Nanobody variants against the chaperone Skp

This site on the bacterial chaperone Skp poses a mixed chemical problem. Its helices expose aromatic and aliphatic side chains among amides and charges, so a binder has to cover greasy surface without stranding polar groups. All structures and binding effects here are computed, and would need experiments to confirm them.

Target sequence: MKKMVLTAAAAIFATWSVGAFADHVGVVDMKAIFTSSPKVKEIKAQLEKQFDPQKEHLQKMAQALQLDVQNYQKNKTVMNKKELSDAQEKITKQEDAFREGQSQFQQDIFKAQNDQLQQFMESVKSAVAIVAKKDQLDLVIPSNDVLYTKDTMDITKAVLENLK

Starting nanobody: QVQLVESGGGLVQPGGSLRLSCAASGFTFSYYRMTWVRQAPGKGPEWIADITKDGSTYRDDSTKGRFTISRDNAKNTLYLQMTSLKPEDTALYYCTATSPWYLDGYPGSGYRGPGTQVTVSS

The predicted pose of the binder on its target:
């Protein structure tokens, strides 16, 4: 083996290899991203504002149906055959409209939640890319696959700061 | 359109095994916590197991490790492997997807499939 003095250029290459590999991996705690990001609170408020009118509309439909059912039960003994049939048909149509409205609301709110989740994850990926470029990282992995890491490899706080 | 479609149920003898599948579409499956729930006739829903987006699993003690939840994010599919089946496992089995931003007081914060029937009988 050549002596280390004669391999001064090799020592330079060894320094490159060691430094580059040791500093090229970051770890992110994704649970902390979802629980600690102030942007998550903003997204929840936006969704509530978006869907409160539909929620109120469904509540009004339910109240109207309940009143019509109560009035039917109270007055059916004094209704003629046509009045009974008309009341039953109205209530059936209200029940169908309410069920359809609930189904549509469930689809709409779940889709909106998914669209916001996609946008949030794109923001997270962008924040990770910013931190990775600044810290010269080649790879960032989630912490759930890591048995041990140094605190200096954990970029979770830096990622959170870039999500604001 | 959001869909969860369960399959793999059926009639099986006591001691048998079934693998249930839940095919997901219309949302970003890999970002969601997924859950298996069952409901026997005349009983309320019973939580069985869930799996986080990162693959961590949690199970109810009542199945005592006979049931294993798993997911394949590349196929947008959730699985329940059931072994040593007993007559009391007879129920409708369905999957749910839960949004990471729970909105209390809003119906549809989670989504559930129609289910697949499992019947354990000799």
């Amino acid at each position: 083996m050549k002596k280390m003095v004669l391999t001064a250029a090799a020592a330079i290459f060894a320094t490159w290899s060691v430094g580059a590999f040791a500093d090229h991996v970051g770890v992110v705690d994704m649970k902390a991203i979802f629980t600690s990001s102030p942007k998550v609170k903003e997204i929840k408020a936006q969704l509530e504002k978006q869907f409160d009118p539909q929620k109120e509309h469904l509540q009004k439909m339910a109240q109207a149906l309940q009143l019509d059912v109560q009035n039917y039960q109270k007055n059916k003994t004094v209704m003629n055959k046509k009045e009974l049939s008309d009341a039953q048909e109205k209530i059936t149509k209200q029940e169908d409209a309410f069920r359809e409205g609930q189904s549509q609301f469930q689809q709409d709110i779940f889709k909106a939640q998914n669209d916001q989740l996609q946008q949030f994850m794109e923001s997270v990926k962008s924040a990770v890319a910013i931190v990775a470029k600044k810290d010269q990282l080649d790879l960032v992995i989630p912490s759930n696959d890591v048995l041990y890491t140094k605190d200096t490899m954990d970029i979770t706080k830096a990622v959170l700061e870039n999500l604001k | 359109q959001v869909q969860l479609v369960e399959s793999g149920g059926g009639l099986v003898q006591p001691g048998g095994s079934l693998r249930l599948s839940c095919a997901a579409s219309g949302f970003t499956f890999s970002y969601y916590r997924m859950t298996w729930v069952r409901q026997a006739p005349g009983k309320g829903p019973e939580w069985i197991a869930d799996i986080t987006k990162d693959g961590s699993t949690y199970r109810d003690d009542s199945t005592k490790g006979r049931f294993t939840i798993s997911r394949d994010n590349a196929k947008n599919t959730l699985y329940l492997q059931m072994t040593s089946l007993k007559p009391e496992d007879t129920a409708l089995y369905y999957c749910t997807a839960t949004s990471p931003w729970y909105l209390d007081g809003y119906p549809g914060s989670g989504y559930r499939g129609p289910g697949t029937q499992v019947t354990v009988s000799s």

Numbering runs sequentially along each chain, with no antibody scheme. Edits always refer to the binder.

Here F27->S + D54->A sharply lowers predicted binding relative to the start. In CDR1, F27 lies against target F110 and N114, while D54 in CDR2 meets target N144. The candidate has no reliable pose, so lost aromatic packing is only a plausible cause.

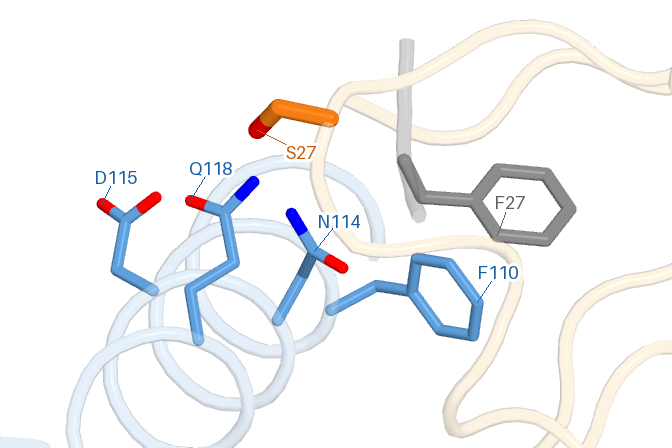
F27->S laid onto the earlier pose, old side chain gray and new orange, with target F110 and N114 in blue. Only one of the repeated predictions is pictured each time, with dashes for its possible hydrogen bonds; the text follows the consensus of the predictions, so the two can differ.

K53->W + D54->A is expected to leave affinity about intact, and the start stands. Position 53 moves from target F34 to M30, and A54 still touches target N144 without the backbone hydrogen bond. This tolerance suggests that F27->S drives the previous loss.

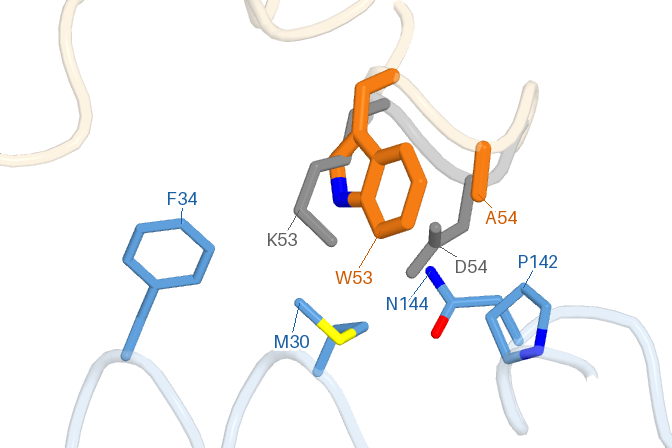
K53->W + D54->A with target M30, F34 and N144.

T28->Y + Y111->F is worth a look, because it improves predicted binding and becomes the best design so far. Position 28 keeps its backbone bond to target N114 but trades side-chain hydrogen bonds for packing on target L117, Q118 and M121. In CDR3, F111 keeps target F110 and gives up target Q106 and Q107. Added nonpolar burial may outweigh the lost bonds, though neither edit is isolated.

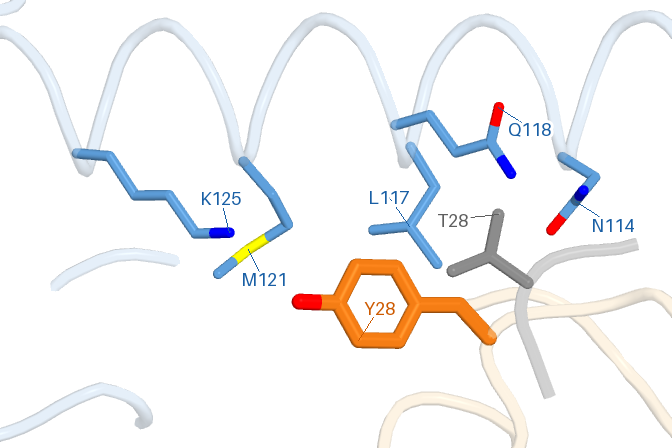
T28->Y with target N114, L117, Q118 and M121.

Taken as a pair, L103->V + G108->Y appears to strongly disfavor modeled binding. In CDR3, the shorter valine holds target L47 and E48 but no longer reaches I109 or Q113, while Y108 settles against target Q106. Binder F27, Y28 and Y31 also lose contacts, suggesting that the disturbance spreads to CDR1.

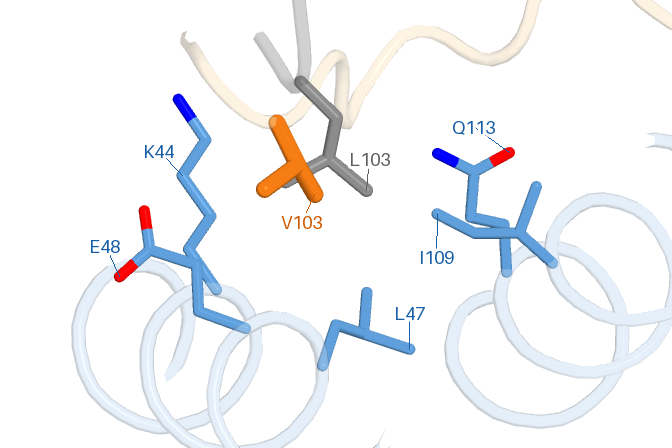
L103->V with target L47, E48, I109 and Q113.

With Y28->L + W101->L, the binder is predicted to grip better, and both edits carry forward. L28 retains target N114, L117 and Q118. In CDR3, L101 covers less than tryptophan, keeping target I43, Q116 and L117, and bonds to target Q113 through its own backbone. Leucine may fit more easily between the helices, but the contacts alone do not explain the gain.

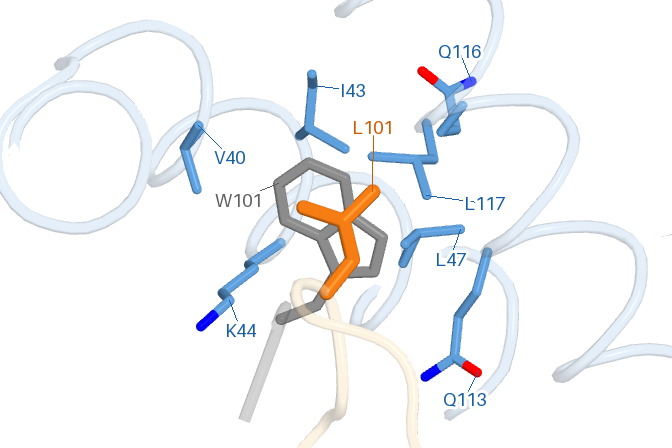
W101->L with target I43, Q113, Q116 and L117.

The modeled complex suggests that L101->D + P107->V greatly loosens binding versus the best design so far. D101 finds no stable partner, V107 only grazes target I109, and binder Y32 and P100 leave target L117. The cost of burying a carboxylate in a greasy patch is a likely reason.

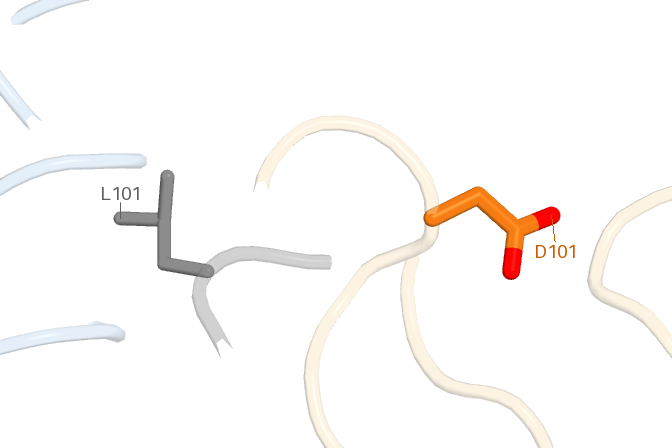
L101->D, with the old binder laid onto the new pose.

Here P107->Q + G110->Y keeps predicted binding steady and is not kept. Position 107 still just brushes target F105, and position 110 bonds to target Q106 through its backbone, which either residue can supply.

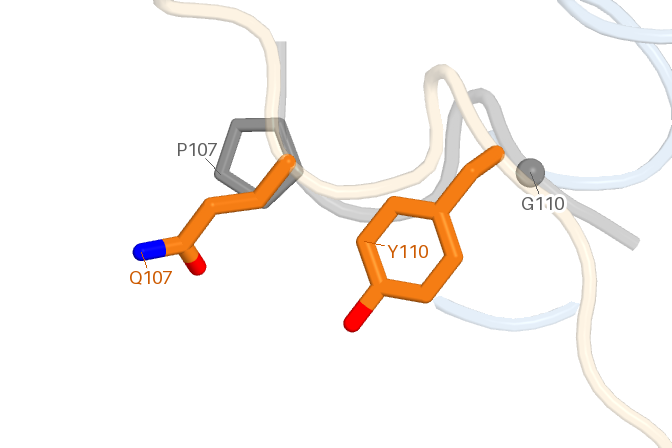
P107->Q + G110->Y in close-up.

L103->R + F111->Y is expected to lower affinity. L103 rests against target K44, L47, E48 and I109, whereas arginine only skims E48, and binder L101 loses its bond to target Q113. Either ring at 111 meets target F110, so lost leucine packing seems the likelier cause.

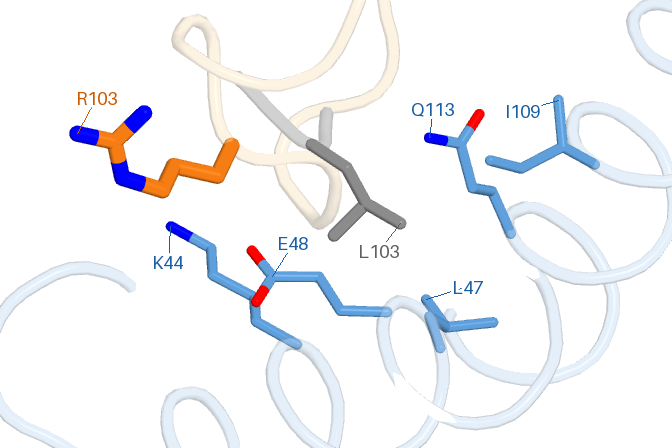
L103->R with target K44, L47, E48 and I109.

F27->P + Y32->S merits a look, because it severely impairs computed binding. Both CDR1 rings lie on target F110 beforehand. Afterward P27 touches target Q118, S32 has no lasting contact, and binder L28 loses its backbone bond to target N114. Stripping the cover from target F110 probably unseats the loop.

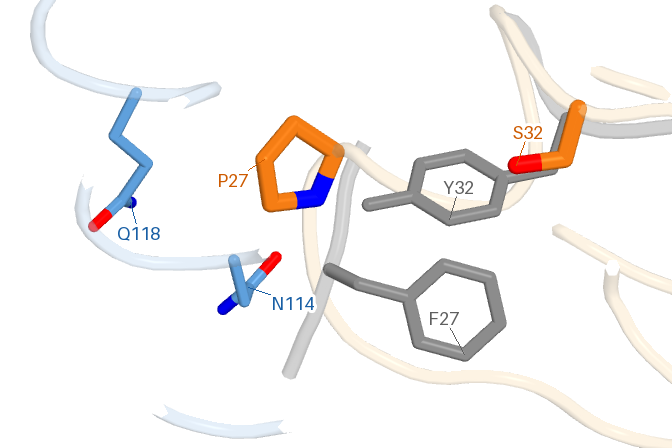
F27->P + Y32->S with target N114 and Q118, the old binder laid onto the new pose.

Taken together, G26->A + A97->M appears to disfavor binding in the model. A97, at the base of CDR3, touches target F110, but methionine does not here. The backbone bonds from binder positions 26 and 28 to target N114 vanish, and a new salt bridge from binder D54 to target K31 does not compensate. Added bulk may displace CDR1.

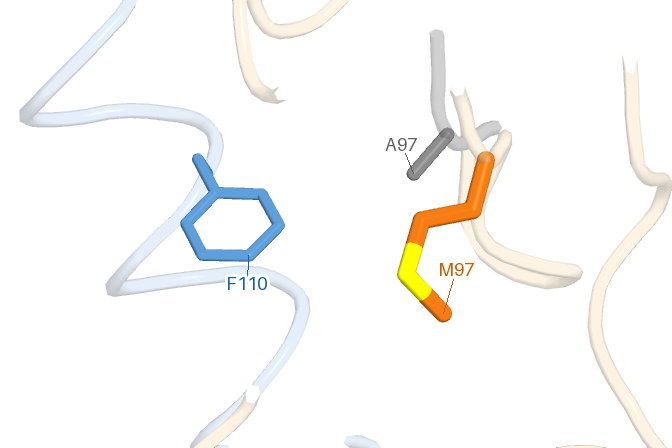
A97->M with target F110.

With K53->P + P107->E, the binder's predicted grip improves, making this the best design so far. Position 53 goes from marginal contact with target M30 to none that persists. E107 lies against target I109 and hydrogen-bonds to Q113, where proline only brushes target F105. A carboxylate suits that amide partner, although P53 may also contribute by shaping CDR2.

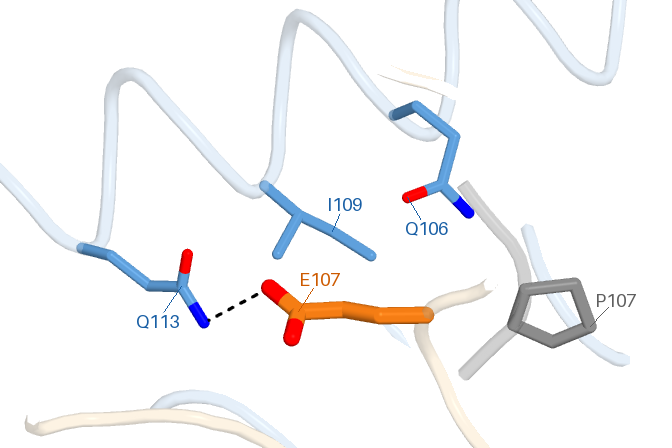
P107->E with target Q106, I109 and Q113.

The modeled complex suggests that L28->N + F111->H loosens binding. N28 loses leucine's packing on target L117 and Q118, along with the backbone bond to target N114. H111 keeps target F110 but not Q107. Both replacements are more polar, which plausibly suits these partly greasy surfaces less well.

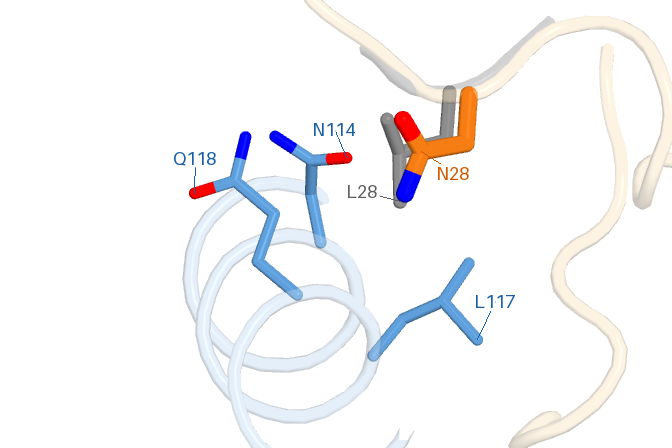
L28->N with target N114, L117 and Q118.

Here L103->Y + Y106->S lowers predicted binding. In CDR3, Y106 spans target E48, F51, D52 and K55 and hydrogen-bonds to D52, all of which serine forfeits. Binder E107 also loses its contacts. Y103 still finds target L47, E48 and I109, so the missing ring at 106 is the stronger suspect.

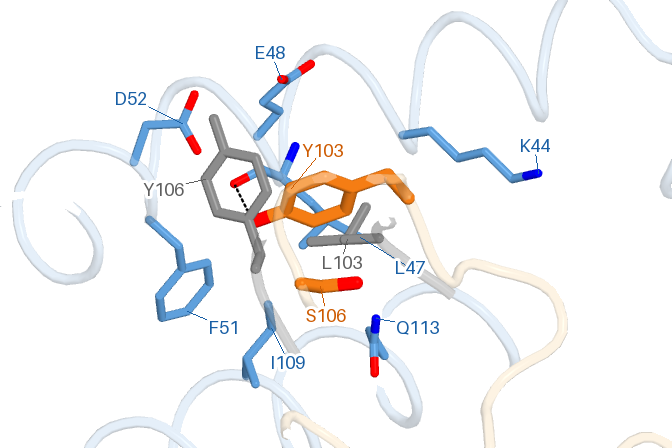
L103->Y + Y106->S with target L47, E48, F51 and D52.

Y32->V + L101->V is expected to leave affinity roughly unchanged, and is not carried forward. V32 keeps target F110 but loses L117, and V101 retains only the backbone bond to target Q113. Smaller nonpolar residues seem tolerable at both positions, though the contacts do not show why the lost packing costs so little.

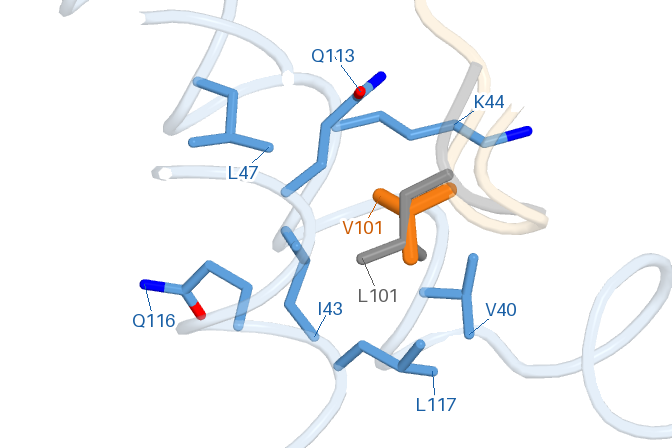
L101->V with target I43, Q113, Q116 and L117.

S99->T + G105->W deserves a look, because it impairs predicted binding. In CDR3, T99 meets target Q113 as serine does. W105 gains contacts with target E48, F51 and F105 but lacks glycine's backbone bond to target K55. Binder G26 and L101 lose contacts too, so fitting the large ring may strain the rest of the interface.

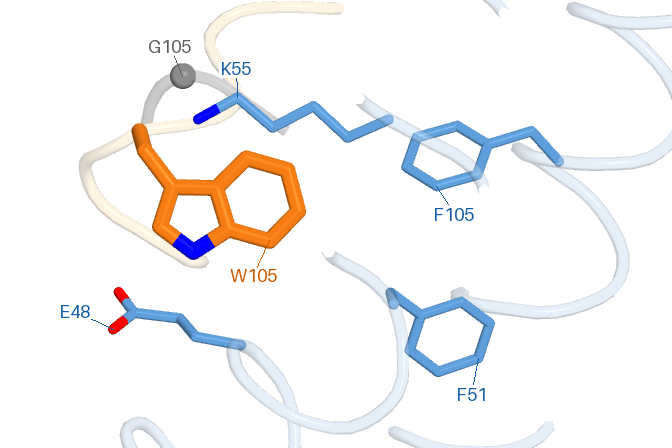
G105->W with target E48, F51, K55 and F105.

As a pair, Y31->W + A97->G appears neutral for computed binding and is not kept. In CDR1, W31 holds target F34 and M121 while exchanging L117 for M30, and G97 nearly loses target F110. These changes may be minor or may cancel.

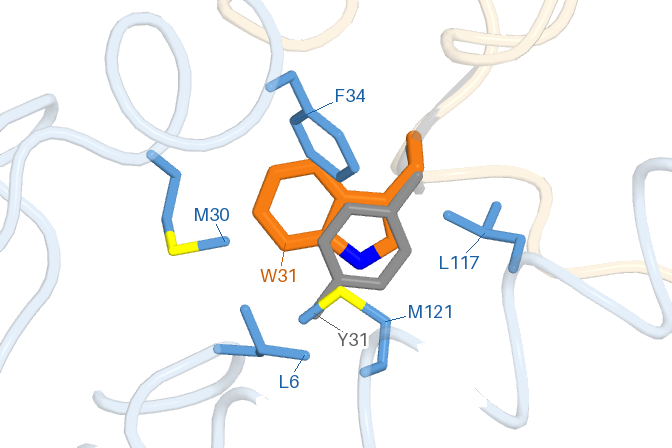
Y31->W with target M30, F34, L117 and M121.

With L101->D + E107->P, the binder is predicted to grip far worse. Neither new residue holds the target, so packing on target I43, I109 and L117 and the bonds to target Q113 disappear, and the pose shifts. This again suggests that aspartate is unwelcome at 101, though losing E107 may add to the cost.

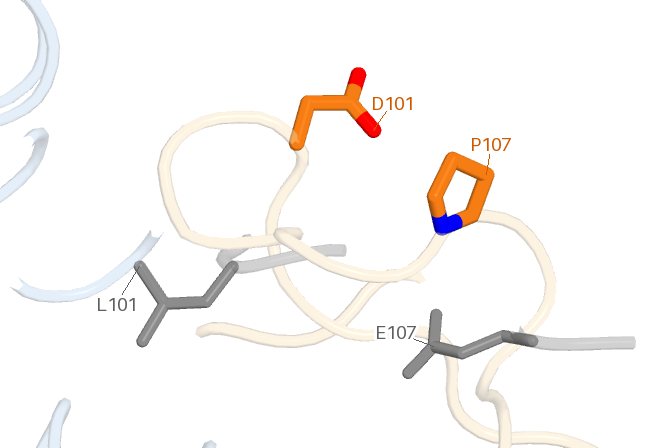
L101->D + E107->P, with the old binder laid onto the new pose.

The modeled complex suggests that Y31->F + A97->M loosens binding. F31 keeps target F34 and M121 but drops L117, while M97 touches target F110 as alanine does. These small changes explain little, but methionine's presence in another weaker candidate hints at limited room at 97.

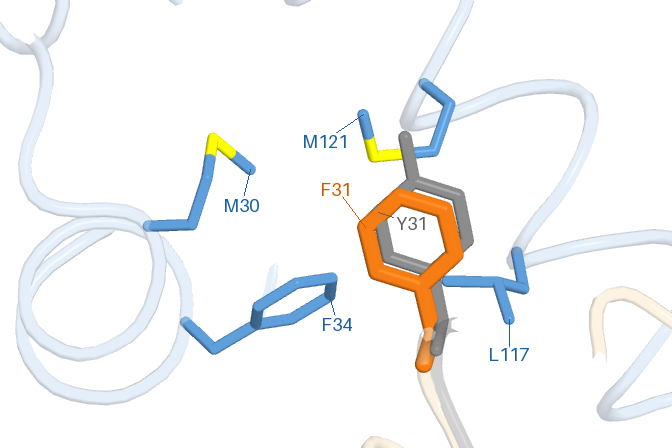
Y31->F with target F34, L117 and M121.

The best design overall carries T28->L + K53->P + W101->L + P107->E + Y111->F. It is predicted to bind far better than the start, with a confidently modeled interface.

Final sequence: QVQLVESGGGLVQPGGSLRLSCAASGFLFSYYRMTWVRQAPGKGPEWIADITPDGSTYRDDSTKGRFTISRDNAKNTLYLQMTSLKPEDTALYYCTATSPLYLDGYEGSGFRGPGTQVTVSS

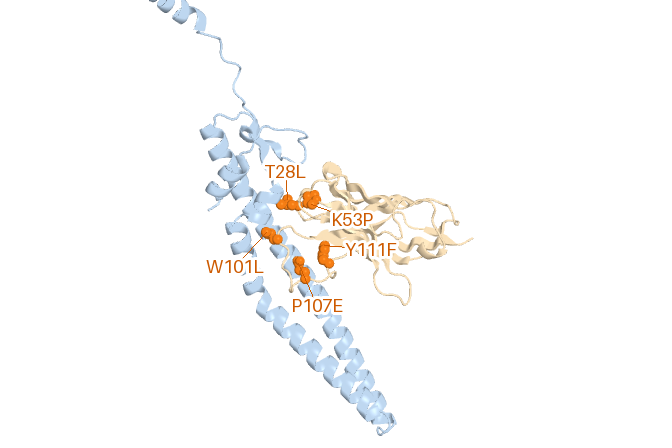
The whole final complex, target pale blue and binder pale orange, with side chains that differ from the start as orange spheres.

The predictions favor nonpolar cover over target F110 and L117, flanked by hydrogen bonds to target N114 and Q113. Because edits come in pairs, preferences at single positions remain inferences. In the binder's CDR1, they point to glycine at 26, an aromatic at 27, leucine at 28, tyrosine or tryptophan at 31, and a ring or smaller hydrophobe at 32. In CDR3, they point to a small residue at 97, a compact aliphatic at 101 beside P100, leucine at 103, glycine at 105, tyrosine at 106, glutamate at 107 and phenylalanine at 111. They argue against charge at binder positions 101 and 103, bulk at 97 and 105, and serine in place of the rings at 27, 32 and 106.